Researcher: The target is a bacterial O-acetyl-ADP-ribose deacetylase.

Target sequence: MATFNLIKGDITTMQVDAIVNAANTSLRGGGGVDGAIHRAAGPQLDEACRKLNGCPTGEAKVTPGFNLPAKYVIHTPGPVWHGGHNNEPQLLKNSYVNSLKRAVENHCQTVAFPSISTGVYDFPLNQAAKIAIDAIESFDAQLAVTMVCFDSGTYSAYENELKERE

Starting minibinder: LIRLLYRIAKPTYLFLARLQDRTNQQVNRIRARLEARKAARGGRDVKSPEDRADEAEEERKDRIMDAIRRAMQAVSDYMEALKAL

Predicted structure:
């Protein structure tokens, strides 16, 4: 089973086999963590992403890490929150599961995730934390997974959910 | 007021993301045409007028992609600044 670790930090500095990018469906970069990953990786990342021809919401595609400490970037577009009745919970779960599958396919042992869809896409943070922890802890593989939270509010939501499962 | 400004910024970011997606689809179609024409001539690197026109259009689309990315970053930065208030 995959293990779940929680830190507050900067995902672009993680010394892991793969980091996950909360991308948009074009994969061509954006703001937030997506922008930070592209800046840290350098321009070759966008060149590689262009060749992937986009990615559907809930799916995941892989590139090299280029100038990142991580070996790979796993790009996954999470759902935009529209009230919860457009399959957003399932699509968010799919983003986590498909990213973990891409990590296994590429022989990764360590993977770092951001909180997918909880920034501009506005997925309710407490629901997203539950979905993320459920998807990761139930994933049948030998992976060490770290959730890297940019801010204290995000960190607290994940910390509270972990405490409720003790 | 601050919450209203935040609520305007989300649709703006999403519009830019949709525009980026449409522009990227156009880039993909251009590359597919270039690859098909190259394959039809046995992979020789002899550029036709159609190839040169498509390459110029791809360069223009890449500049549009760069502008969209900068706008998305600016909106995201604006939203982060509003949260700090």
């Amino acid at each position: 089973m995959a293990t779940f670790n929680l830190i507050k930090g900067d995902i672009t500095t993680m010394q892991v086999d793969a980091i996950v990018n909360a991308a948009n469906t074009s994969l061509r970069g954006g703001g937030g963590v997506d922008g930070a990953i592209h800046r840290a990786a350098g321009p070759q990342l966008d060149e590689a992403c262009r060749k992937l021809n986009g990615c559907p919401t809930g799916e995941a595609k892989v590139t090299p890490g280029f100038n990142l400490p991580a070996k790979y970037v796993i790009h996954t577009p999470g759902p935009v929150w529209h009230g919860g009745h457009n399959n957003e919970p399932q699509l968010l779960k799919n983003s986590y599961v498909n990213s973990l599958k891409r990590a296994v396919e590429n022989h990764c042992q360590t993977v770092a995730f951001p909180s997918i869809s909880t920034g501009v896409y506005d997925f309710p943070l407490n629901q997203a934390a539950k979905i993320a922890i459920d998807a990761i802890e139930s994933f049948d593989a030998q992976l060490a997974v770290t959730m890297v939270c940019f801010d204290s509010g995000t960190y607290s939501a994940y910390e509270n959910e972990l405490k409720e499962r003790e | 007021l601050i919450r209203l400004l935040y609520r305007i910024a989300k649709p703006t970011y999403l519009f830019l993301a949709r525009l980026q997606d449409r522009t990227n689809q156009q880039v993909n179609r251009i590359r597919a045409r270039l690859e098909a024409r190259k394959a039809a001539r046995g992979g020789r690197d002899v550029k036709s007028p159609e190839d040169r026109a498509d390459e110029a259009e791809e360069e223009r689309k890449d500049r549009i992609m760069d502008a969209i990315r900068r706008a998305m970053q600016a909106v995201s930065d604006y939203m982060e600044a509003l949260k700090a208030l």

Modeller: Each variant's structure and change in binding come from computational prediction, not measurement.

Researcher: What happens when the binder takes p.Gln20Tyr and p.Asp21Ser together?

Modeller: This mutant is expected to reduce affinity greatly, so the starting sequence remains the working design. In binder helix 1, Gln20 hydrogen-bonds to the target's Asn24 and Ser26 and the backbone of Arg28 and Gly29, while binder Asp21 only grazes that loop. The mutant cannot be placed reliably on the target, so its contacts are unknown. A bulky tyrosine may not fit against the loop, but the two mutations are not separated.

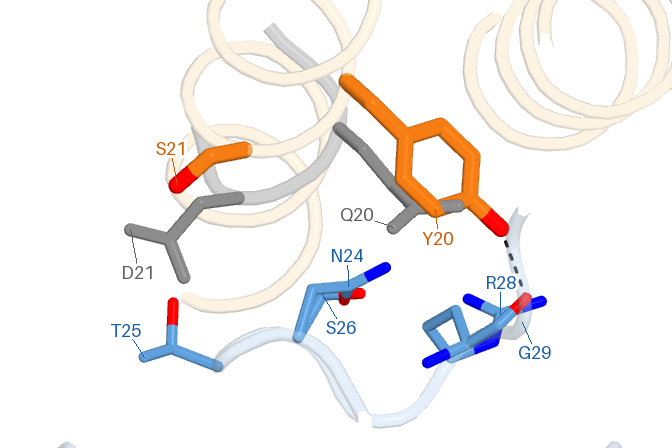
Binder mutations p.Gln20Tyr and p.Asp21Ser, with old side chains gray, new ones orange, and target Asn24, Thr25, Ser26, Arg28 and Gly29 blue. In every panel, a dashed line is a polar contact in that particular model; the text goes by what most predictions agree on, which may be fewer bonds.

Researcher: What about p.Asn28Val with p.Asp62Asn?

Modeller: The pair is expected to enhance affinity, and both enter the working design. Valine in helix 1 rests against target Asn53, as asparagine does. In helix 2, position 62 trades a salt bridge with target Arg50 for packing against it and a hydrogen bond to target Arg28. Binder Asp21 gains a hydrogen bond to target Thr25, and binder Arg31 stops pressing against the like-charged target Arg50. Less repulsion could help, though neither mutation can be credited alone.

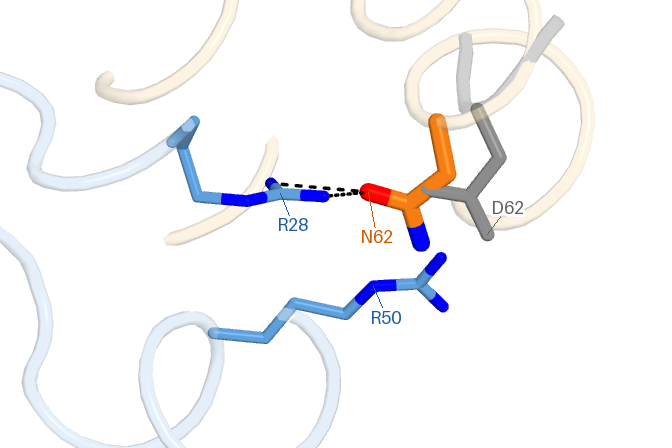
Binder mutation p.Asp62Asn with target Arg28 and Arg50.

Researcher: How does p.Gln73Glu fare?

Modeller: Predicted affinity is about the same, so Gln73 stays. This helix 2 position exchanges a hydrogen bond to the target's Gly30 backbone for a salt bridge with its Arg39. Meanwhile, binder Arg69 loses its bonds to target Asp46 and the Arg28 backbone, which may cancel any gain.

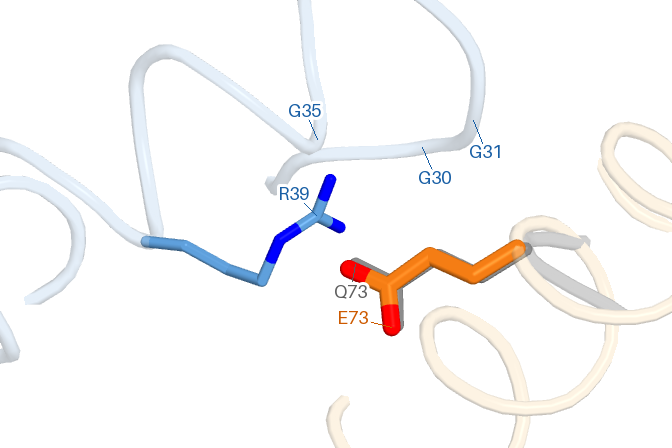
Binder mutation p.Gln73Glu with target Gly30, Gly31, Gly35 and Arg39.

Researcher: And p.Asn62His?

Modeller: It is expected to leave affinity essentially unchanged, and Asn62 is kept. Histidine likewise hydrogen-bonds to target Arg28 and lies against target Arg50, suggesting that either polar side chain serves. Elsewhere, binder Asp66 gains a salt bridge with target Arg28, while binder Gln20 loses hydrogen bonds to the target loop.

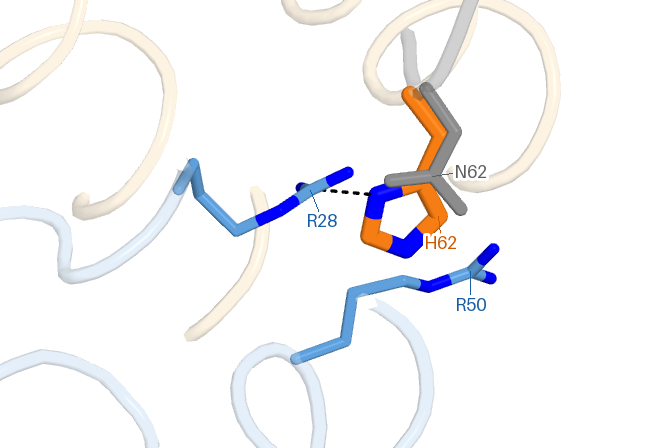
Binder mutation p.Asn62His with target Arg28 and Arg50.

Researcher: What does p.Ala17Asp do?

Modeller: This mutation is expected to enhance affinity, and it joins the working design. Alanine at this helix 1 position makes no lasting target contact. Aspartate hydrogen-bonds to the target's Asn24 and Tyr121 and nestles against that tyrosine. A longer, polar side chain plausibly engages surface that a methyl group cannot reach, outweighing the loss of binder Gln20's bond to the target's Arg28 backbone.

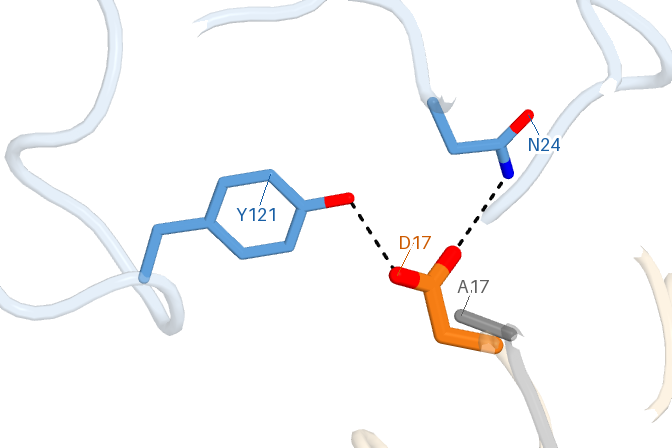
Binder mutation p.Ala17Asp with target Asn24 and Tyr121.

Researcher: What follows from p.Arg31Ser?

Modeller: No real change in affinity is predicted, so Arg31 remains. In the working design, this helix 1 arginine only brushes the target's Arg50, Lys51 and Asn53, and serine has no persistent contact. There seems to be little to lose by shortening it.

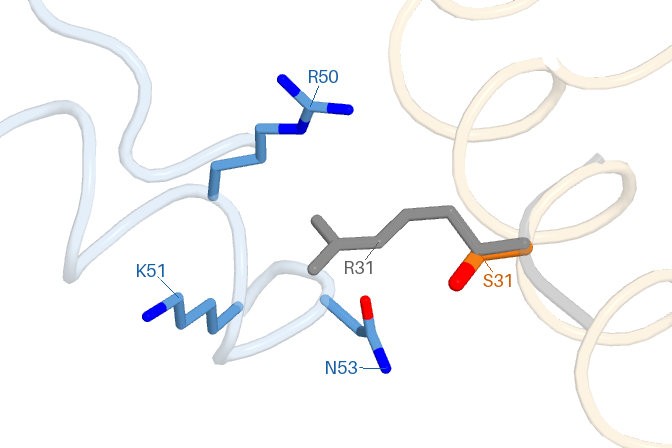
Binder mutation p.Arg31Ser with target Arg50, Lys51 and Asn53.

Researcher: How about p.Glu80Asp?

Modeller: Affinity is expected to hold steady, and Glu80 stays. Neither acid engages the target consistently from this spot in helix 2, which probably explains the indifference. A new hydrogen bond between binder Arg31 and target Asn53 brings no evident benefit.

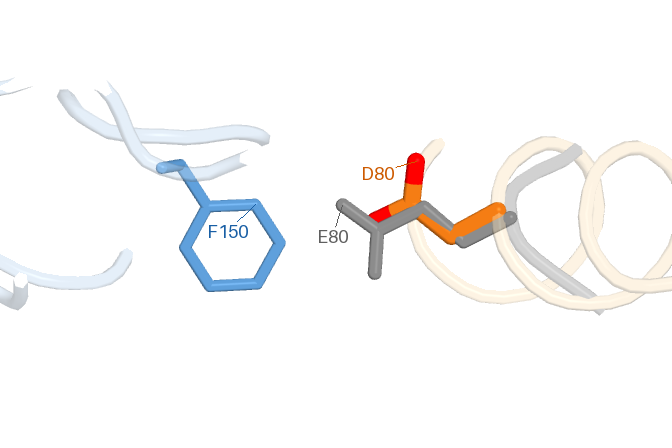
Binder mutation p.Glu80Asp with target Phe150.

Researcher: What if p.Asp17Thr is combined with p.Met65Leu?

Modeller: The mutant roughly matches the working design in predicted affinity, and neither mutation is kept. Threonine lacks aspartate's hydrogen bonds but sits against target Asn24, and binder Gln20 regains its bond to the target's Arg28 backbone. In helix 2, leucine only skims target Arg28, where methionine packs against it. Position 17 may therefore not need a charge, although the paired mutations could mask each other.

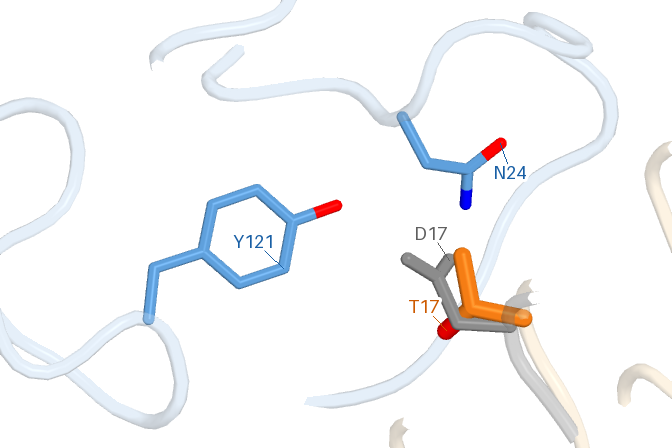
Binder mutation p.Asp17Thr with target Asn24 and Tyr121.

Researcher: What is the effect of p.Arg69Tyr?

Modeller: Little difference in affinity is expected, so Arg69 is retained. From helix 2, arginine forms a salt bridge with target Asp46, hydrogen-bonds to the target's Arg28 backbone and touches its Gly29, but also brings positive charge near that Arg28. Tyrosine simply lies over target Gly29 and Gly30. Glycines leave the backbone accessible to a flat ring, and that packing, with less repulsion, may offset the lost bonds.

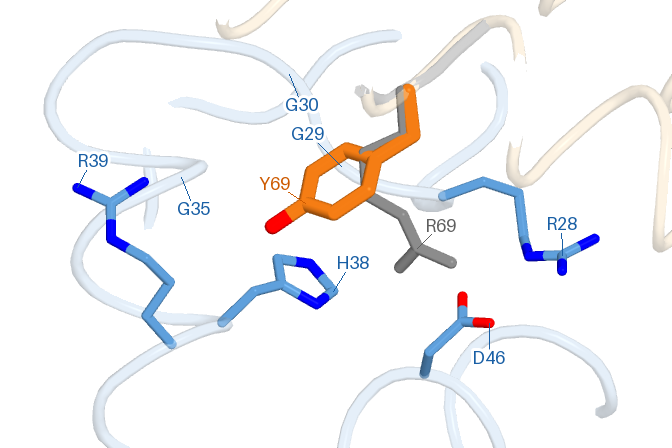
Binder mutation p.Arg69Tyr with target residues including Arg28, Gly29, Gly30 and Asp46.

Researcher: And p.Asp17Asn alongside p.Val28Ala?

Modeller: Together they are expected to leave affinity about level, so Asp17 and Val28 stay. Asparagine keeps the hydrogen bond to target Tyr121 but not to target Asn24, and alanine hardly reaches target Asn53. The binder's Asp21 and Asn24 gain bonds to the target's Ser26 backbone, while binder Tyr13 loses its packing against target Gly31. This again suggests that a neutral polar residue can serve at 17.

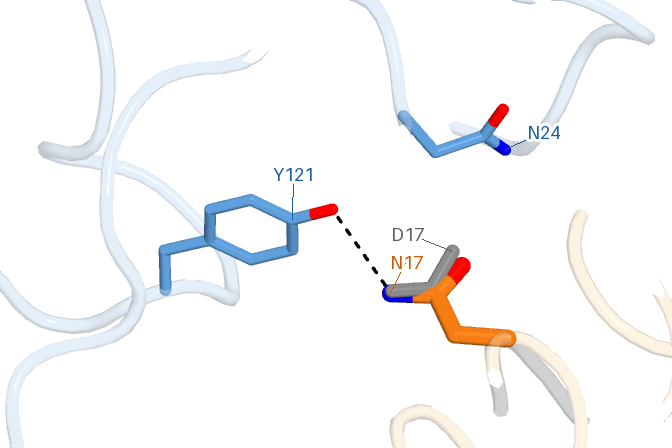
Binder mutation p.Asp17Asn with target Asn24 and Tyr121.

Researcher: How do p.Asp21Glu and p.Gln73Asn fare together?

Modeller: Modelled affinity scarcely moves, and neither is adopted. Glutamate preserves the hydrogen bond to target Thr25, so either acid appears to reach it. Gln73 has only glancing contacts in this working design, whereas asparagine hydrogen-bonds to the target's Arg39 and Gly30 backbone. Binder Asp66 also gains a salt bridge with target Arg50. These added contacts do not explain the flat result.

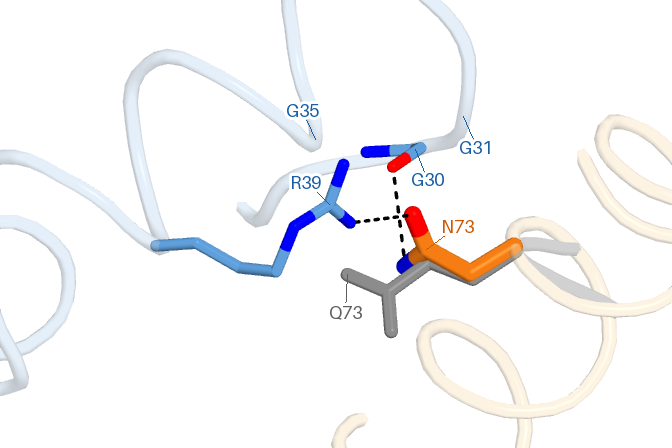
Binder mutation p.Gln73Asn with target Gly30, Gly31, Gly35 and Arg39.

Researcher: What does p.Gln73Glu do now that the binder carries Asp17?

Modeller: Once more, affinity is expected to stay much the same, and Gln73 remains. Glutamate replaces light contacts with a salt bridge to Arg39 on a target helix, and binder Arg69's charge is no longer close to target Arg28. The ion pair may only repay the cost of taking its charges out of water.

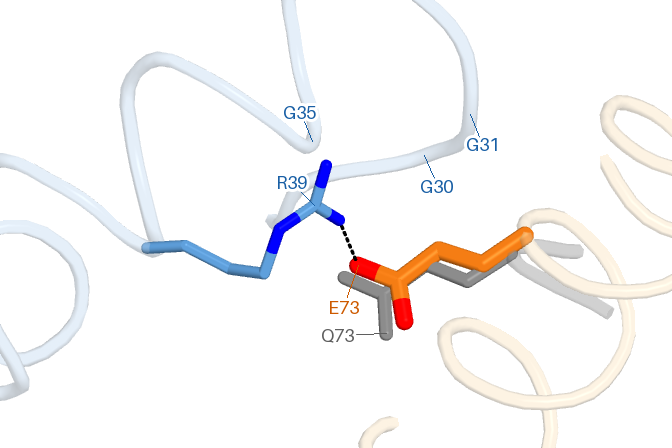
Binder mutation p.Gln73Glu with target Gly30, Gly31, Gly35 and Arg39.

Researcher: What about p.Arg69Lys?

Modeller: The prediction is for similar affinity, so the working design keeps Arg69. Lysine still touches target Gly29, but loses the bonds to the target's Asp46 and Arg28 backbone, along with the close approach to Arg28's charge. Arginine, tyrosine and lysine all cover target Gly29, which may matter more than the salt bridge.

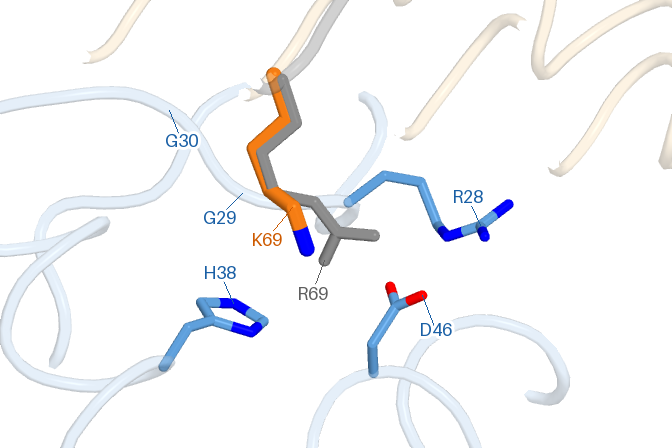
Binder mutation p.Arg69Lys with target residues including Arg28, Gly29, Gly30 and Asp46.

Researcher: And p.Met65Ile?

Modeller: Isoleucine is expected to enhance affinity and is carried forward. Both side chains pack against target Arg28, so the contacts alone do not explain the gain. The stiffer, beta-branched isoleucine might meet the arginine's hydrocarbon stretch at less cost in flexibility. Leucine, seen only in a double mutant, hardly reaches it, so shape may matter as well as hydrophobicity.

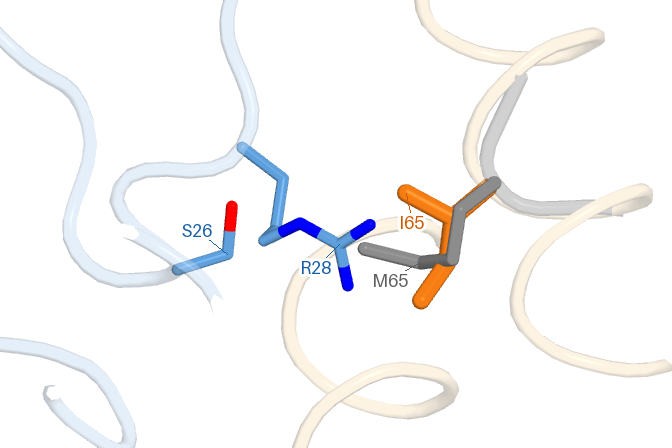
Binder mutation p.Met65Ile with target Ser26 and Arg28.

Researcher: What happens with p.Gln20Ser?

Modeller: It is expected to have little effect on affinity, and Gln20 stays. Serine keeps the hydrogen bond to target Ser26 but gives up glutamine's packing and its bonds to the target's Asn24 and Gly29 backbone. Binder Asp17 now leans on target Asn24, and binder Arg69's charge is no longer near target Arg28, which may compensate. Glutamine's full network thus seems dispensable in this design.

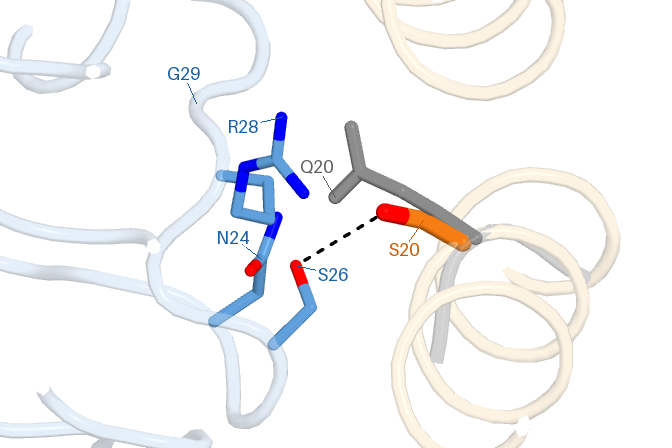
Binder mutation p.Gln20Ser with target Asn24, Ser26, Arg28 and Gly29.

Researcher: Which design ranks best overall?

Modeller: The one carrying p.Ala17Asp, p.Asn28Val, p.Asp62Asn and p.Met65Ile, a combination expected to enhance affinity greatly over the start.

Final sequence: LIRLLYRIAKPTYLFLDRLQDRTNQQVVRIRARLEARKAARGGRDVKSPEDRADEAEEERKNRIIDAIRRAMQAVSDYMEALKAL

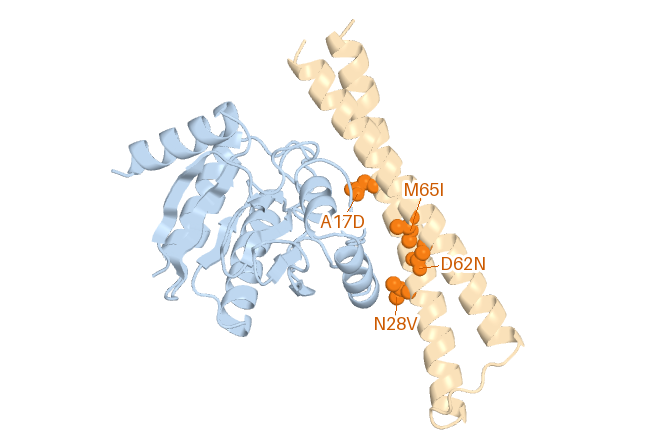
The whole final complex, with the target pale blue, the binder pale orange and side chains that differ from the start as orange spheres.

Researcher: What does this target want from a binder?

Modeller: The predictions favor two helices covering the target's loops from Asn24 to Gly32 and from Val120 to Asp122. On binder helix 1, they favor a polar side chain at 17 that reaches target Asn24 or Tyr121, with aspartate preferred to alanine, and glutamine or serine at 20 to bond with target Ser26. On helix 2, they favor isoleucine at 65 against target Arg28. Valine at 28 and asparagine at 62 are favored as a pair, with histidine comparable at 62.

The binder's Lys10, Tyr13, Leu14, Asn24, Met72, Ser76 and Met79 also line the modelled interface, but are never varied. Position 69 accepts several side chains that cover target Gly29, while the mutations at 31, 73 and 80 offer no predicted gain, even with an added salt bridge. The clearest thing to avoid, by these predictions, is tyrosine at 20 combined with serine at 21.